Biochemist: A tryptophan catches my eye in this target, a PIN domain-containing protein from Actinomycetes. It lies in a helical stretch, near a methionine and several charged residues. Here are the sequences, target first: MTSEGCLLLTQMLAHRRSDLRVALTPKIEEEWERHATRTFMSWWASMESRGRINHEKDVRVADYRAAIEAVGDTGVRDLLLKDAHMVELALIQHYPVASQDDKQARHVAALAAKYALVGNVEWFNPVTAIGWIEWLDSGCDDHQLFALVS

And the starting minibinder, 92 residues long: NDEEDYKLIAIVIKLLEKADEMYKENSEEAEIIEEKLSSIVKSYLEKFQNRAKQLEEEGDEENEDELEKAKRFARRYRAILRWHKRIVKERQ

Structural biologist: That is the target's Trp44. None of these binders has been made or assayed, so every structure and outcome is a prediction. Each round alters the binder and compares it with the parent sequence, meaning the best design so far. The starting design has no reliable placement on the target.

Biochemist: What happens with E21Y + R76E?

Structural biologist: The pair underperforms in silico. It puts an aromatic ring on the binder's first helix and reverses a charge on its third. Neither version docks convincingly, so there are no trustworthy contacts to explain the result. The parent sequence stays.

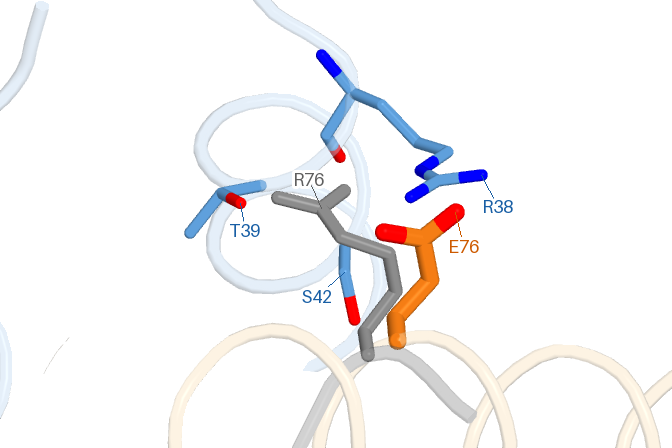
R76E near target Arg38, Thr39 and Ser42, with the old binder laid onto the new pose; the old side chain is gray, the new one orange and the target's residues blue. The close-ups each come from a single predicted structure, whose polar contacts are dashed; some don't hold up in repeat predictions, and the text doesn't count them.

Biochemist: And I40V + V41A?

Structural biologist: That comes out behind in the prediction and is dropped. Both substitutions shorten hydrophobic side chains on the second helix. This might loosen the binder's own packing, but with the placement still uncertain, that is a guess.

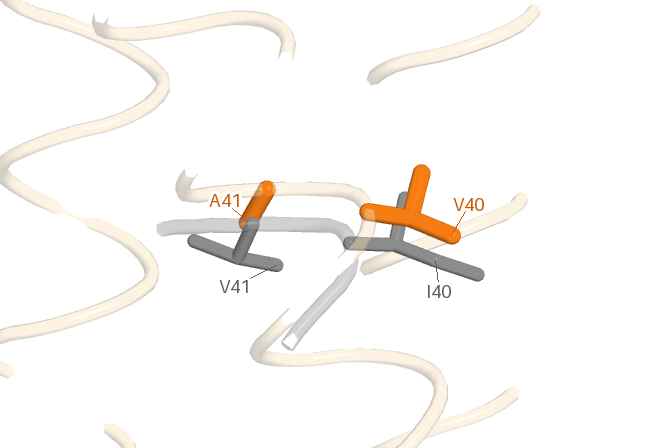
I40V + V41A, with no target residue close enough to be drawn.

Biochemist: What about E35D + R76F?

Structural biologist: It outperforms the start in silico and becomes the parent sequence. A defined pose appears, in which the binder's Phe76, on helix three, lies against the target's Trp44, Ala45 and Glu48. Asp35, on helix two, makes no consistent contact.

A phenyl ring suits a surface formed by an indole, a methyl group and the carbon stem of a glutamate, and it is easier to bury than a charged arginine or glutamate. I infer that Phe76 matters more, although the substitutions aren't separated.

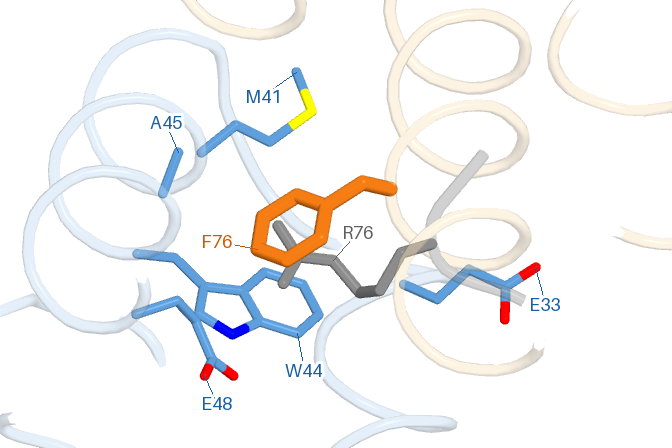
R76F with target Glu33, Met41, Trp44, Ala45 and Glu48.

Biochemist: How does E3K + A79I fare?

Structural biologist: It is predicted to be harmful and isn't kept. The binder's Glu3, at the start of helix one, only grazes target Ser49, whereas Ala79 on helix three nestles against target Glu33 and Met41. With lysine and isoleucine there, the pose becomes uncertain. A branched side chain may be too bulky for the alanine's space, but the charge reversal could contribute.

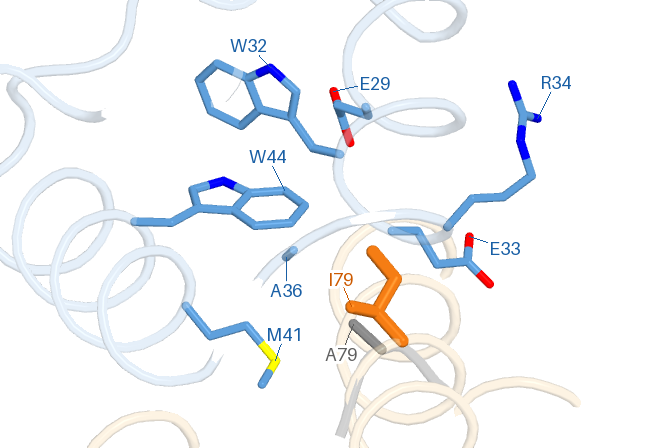
A79I, with the variant laid onto the earlier design's pose, near target residues including Glu33, Met41 and Trp44.

Biochemist: What does I9L + R72S do?

Structural biologist: This round comes out behind in the prediction, leaving the parent sequence unchanged. The binder's Arg72, on helix three, forms a salt bridge with target Glu48 and a hydrogen bond to His55, on a strand. Serine is much shorter and only brushes His55. On helix one, Ile9 hardly reaches target Ala45, while Leu9 rests on Glu48 and Ser49.

The pose also moves. The binder's Tyr6 leaves Ala45 and Glu48, Ile13 trades Arg38 for Ala45, and Leu16 and Tyr23 meet Met41 and Arg38, respectively. Those new contacts apparently don't compensate for the lost ones.

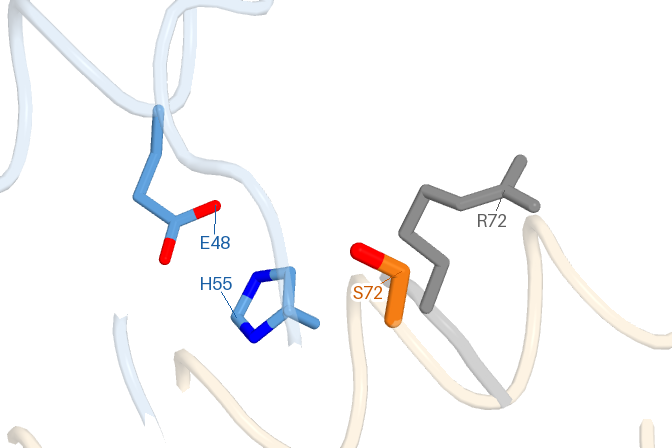
R72S with target Glu48 and His55, the old binder laid onto the new pose.

Biochemist: And R72Q + R86M?

Structural biologist: It underperforms badly in silico and is discarded. Besides Arg72's links to Glu48 and His55, the parent sequence has Arg86, farther along helix three, touching target His35 and hydrogen bonding to the backbone of Arg34 and Ala36. Glutamine cannot form a salt bridge, and methionine's side chain cannot donate those hydrogen bonds. No dependable pose remains, plausibly because both ends of the helix lose their anchors together.

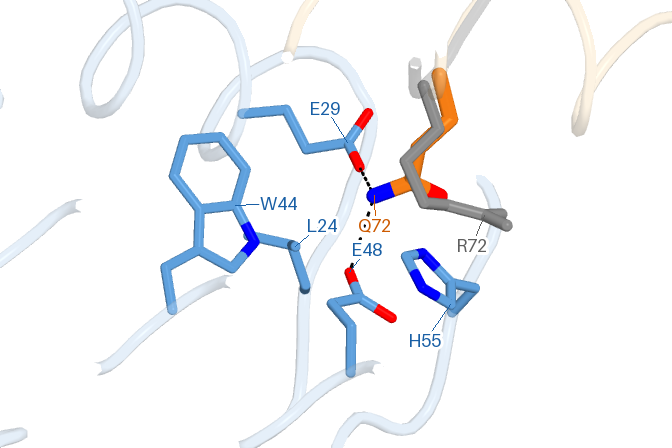
R72Q with target residues including Trp44, Glu48 and His55.

Biochemist: What about R82Q alone?

Structural biologist: The substitution is predicted to be harmful, so arginine stays. The binder's Arg82, on helix three, lies along target Glu33 and Arg34 and forms a salt bridge with Glu33. Glutamine makes only a glancing contact with Glu33. The loss belongs to this one position, and it probably reflects both the missing charge and the shorter reach.

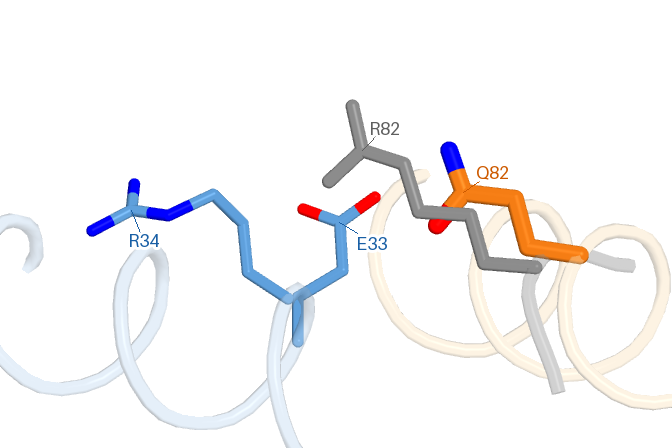
R82Q with target Glu33 and Arg34.

Biochemist: How about Y6F + I13D?

Structural biologist: That comes out far behind in the prediction and goes no further. Both positions are on helix one, where Tyr6 covers target Ala45, Glu48 and Ser49, and Ile13 sits against Arg38 and Met41. The variant cannot be placed with confidence. Aspartate might seem a good partner for Arg38, but it would also press a charge against the methionine. I suspect that more than the missing tyrosine hydroxyl, though this round cannot tell them apart.

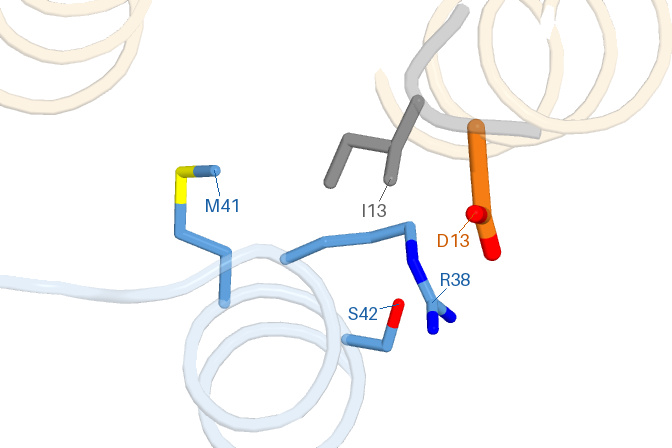
I13D near target Arg38, Met41 and Ser42, with the variant laid onto the earlier design's pose.

Biochemist: What comes of A10I + D20E?

Structural biologist: The pair is predicted to be helpful, and both substitutions enter the parent sequence. Neither Ala10 nor Asp20, on helix one, holds a steady contact with the target. Ile10 now reaches target Ala45 and Ser46, and Glu20, longer by a methylene, forms a salt bridge with Arg38. On helix three, Arg75 gains a salt bridge to target Glu33, and Ile80 meets Met41. Each longer side chain seems to close a gap, so I can't credit either alone.

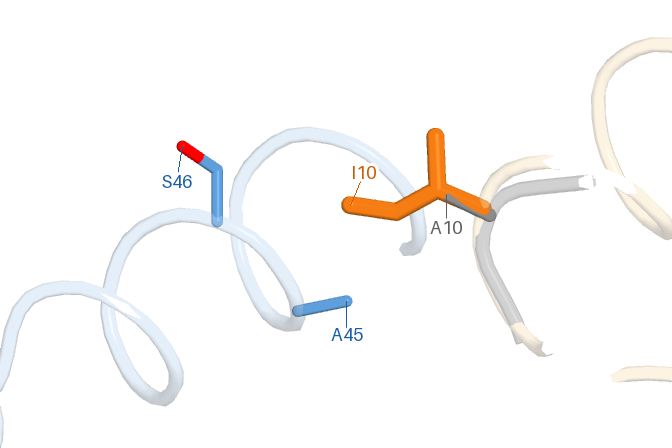
A10I with target Ala45 and Ser46.

Biochemist: And I13L?

Structural biologist: Leucine outperforms isoleucine in silico and is carried forward. Both touch target Arg38, Met41 and Ser42, while the binder's Arg72 loses its packing and salt bridge with Glu48, so the contacts don't explain the gain. Leucine branches farther from the backbone and generally favors helices more, which may help it settle here.

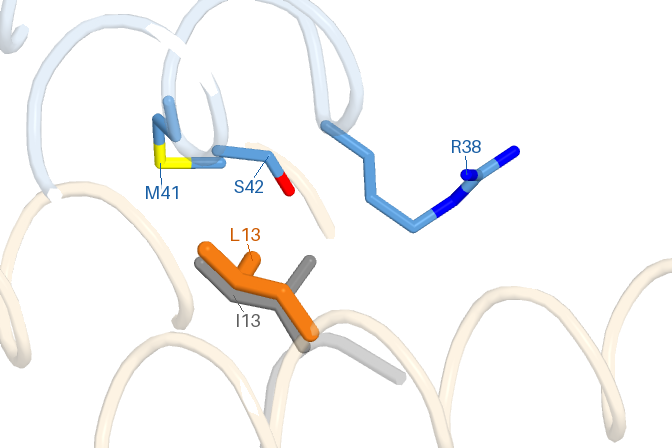
I13L with target Arg38, Met41 and Ser42.

Biochemist: What happens with E34L + A79I?

Structural biologist: It underperforms by a wide margin in silico, and the parent sequence stands. Binder position 34, on helix two, has no lasting target contact as either residue. Ile79 touches target Glu33 and Met41 just as alanine does, and Phe76 picks up Met41. However, the binder's Tyr6 loses Ala45, Arg75 loses Trp44, and Arg78 no longer lies against Glu33. The extra bulk may wedge the surfaces apart, though Leu34 could have an indirect effect.

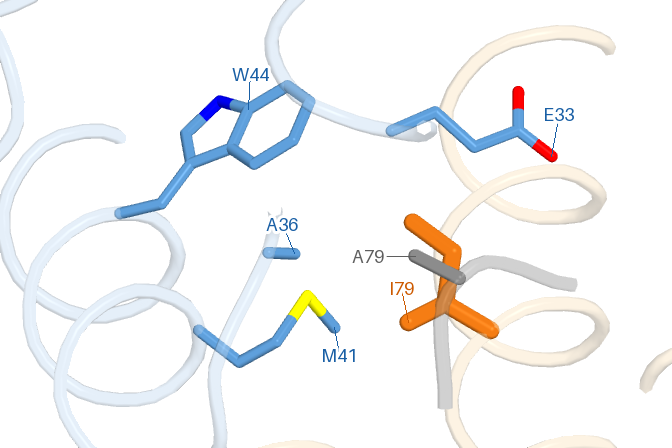
A79I with target Glu33, Ala36, Met41 and Trp44.

Biochemist: And S38A + R78K?

Structural biologist: That pair comes out behind in the prediction and is not retained. Binder position 38, on helix two, makes no regular target contact before or after. On helix three, Lys78 preserves the arginine's packing and salt bridge with target Glu33. The differences lie nearby: the binder's Arg75 gains Glu30 but leaves Trp44, and Arg86 loses its hydrogen bond to the His35 backbone. Keeping the charge may not keep the geometry, but I can't exclude an effect of S38A.

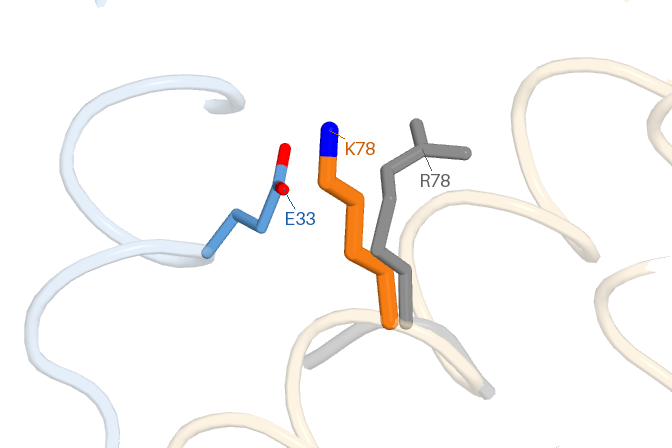
R78K with target Glu33.

Biochemist: How does E20A + R75Q turn out?

Structural biologist: It is predicted to be very harmful and is set aside. Alanine removes the salt bridge from binder Glu20 to target Arg38. Glutamine replaces Arg75, which lies against target Trp44 and pairs with the acids Glu29 and Glu33. The pose is no longer credible, perhaps because helices one and three both give up charge pairing at once.

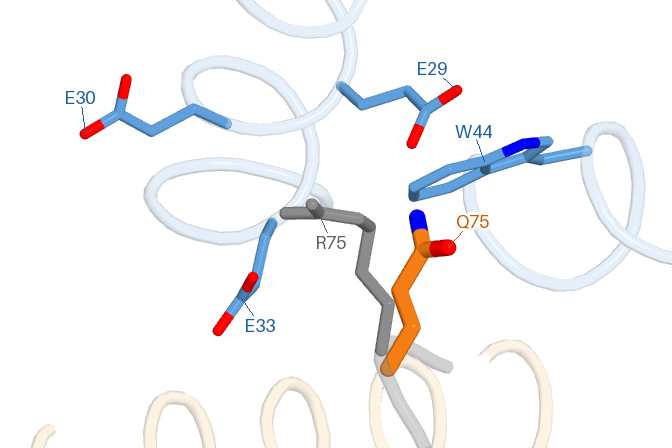
R75Q near target Glu29, Glu30, Glu33 and Trp44, with the variant laid onto the earlier design's pose.

Biochemist: What about Y6F + R82E?

Structural biologist: The variant underperforms in silico, so neither substitution stays. Phe6 keeps the tyrosine's contacts with target Ala45, Glu48 and Ser49, which adds to my earlier suspicion of Asp13. Glu82 loses the salt bridge to target Glu33, scarcely touching it, and leaves Arg34. The binder's Arg86 also loses its bond to the His35 backbone.

Arg82 does sit close to the like-charged Arg34, but pairing with Glu33 appears to outweigh that. This agrees with R82Q, although Y6F isn't cleared of blame.

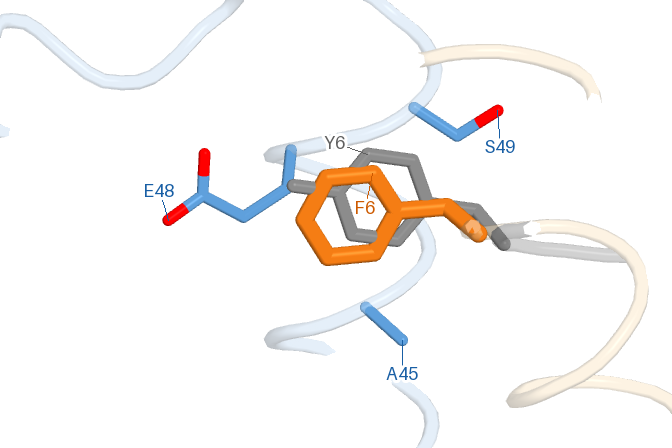
Y6F with target Ala45, Glu48 and Ser49.

Biochemist: And V41A + A79I?

Structural biologist: It comes out well behind in the prediction, a large loss, and is rejected. Binder position 41, on helix two, has no stable target contact either way. The pose shifts, taking position 79 from target Glu33 and Met41 to Trp44, Ala45 and Glu48, the patch Phe76 occupies in the parent sequence. The binder's Tyr6 loses Ala45, Glu48 and Ser49, while Leu13, Leu16 and Tyr23 find Ser46, Ser42 and Arg38, respectively. Every variant with Ile79 fares worse, which suggests crowding, though each carries another substitution too.

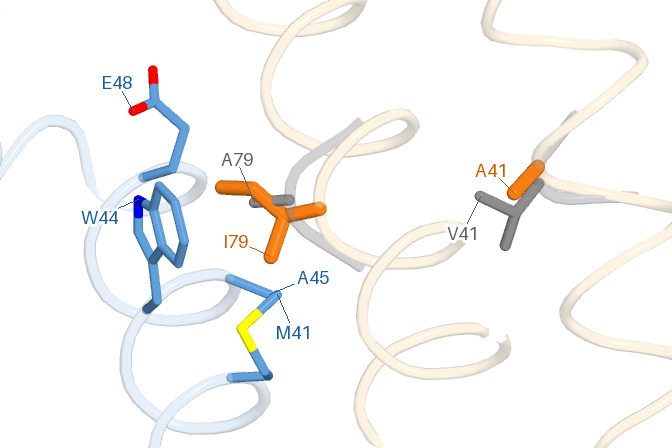
V41A + A79I with target Met41, Trp44, Ala45 and Glu48, the old binder laid onto the new pose.

Biochemist: Which design is best overall?

Structural biologist: The one carrying A10I + I13L + D20E + E35D + R76F. It far outperforms the start in silico and has a confidently predicted interface. Its sequence is: NDEEDYKLIIIVLKLLEKAEEMYKENSEEAEIIEDKLSSIVKSYLEKFQNRAKQLEEEGDEENEDELEKAKRFARFYRAILRWHKRIVKERQ

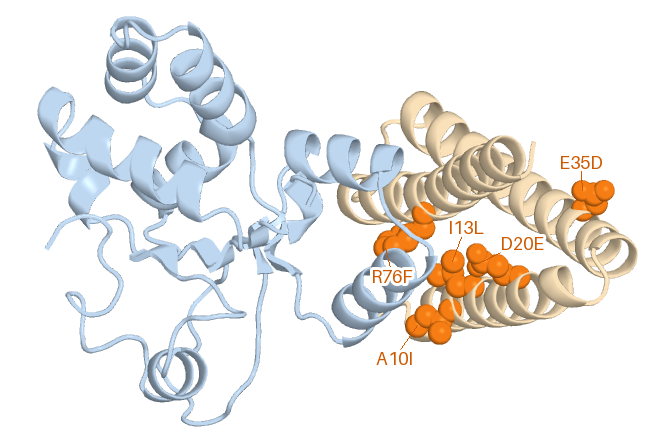
The whole final complex, with the target pale blue, the binder pale orange and the side chains that differ from the start as orange spheres.

Biochemist: So what does this target want from a binder?

Structural biologist: The predictions favor a hydrophobic center with charged edges, presented by helices one and three. In the center, binder Phe76 supplies a ring against target Trp44 and Ala45. Leu13, Ile80, Trp83 and a small Ala79 surround target Met41, while Tyr6 and Ile10 cover Ala45.

At the edges, they favor arginines at binder positions 75, 78 and 82 facing target Glu33, with Arg75 also reaching Glu29. Arg72 hydrogen bonds to target His55, and Arg86 to the backbone from Arg34 to Ala36. Target Arg38 takes a long acidic partner, the binder's Glu20, with Glu17 alongside. Several of these residues are never varied, so their roles rest on the modelled structure alone.

The predictions argue against removing the positive charge at 82 and, less directly because the substitutions come in pairs, against replacing the other interface arginines, putting an acid at 13 or adding bulk at 79.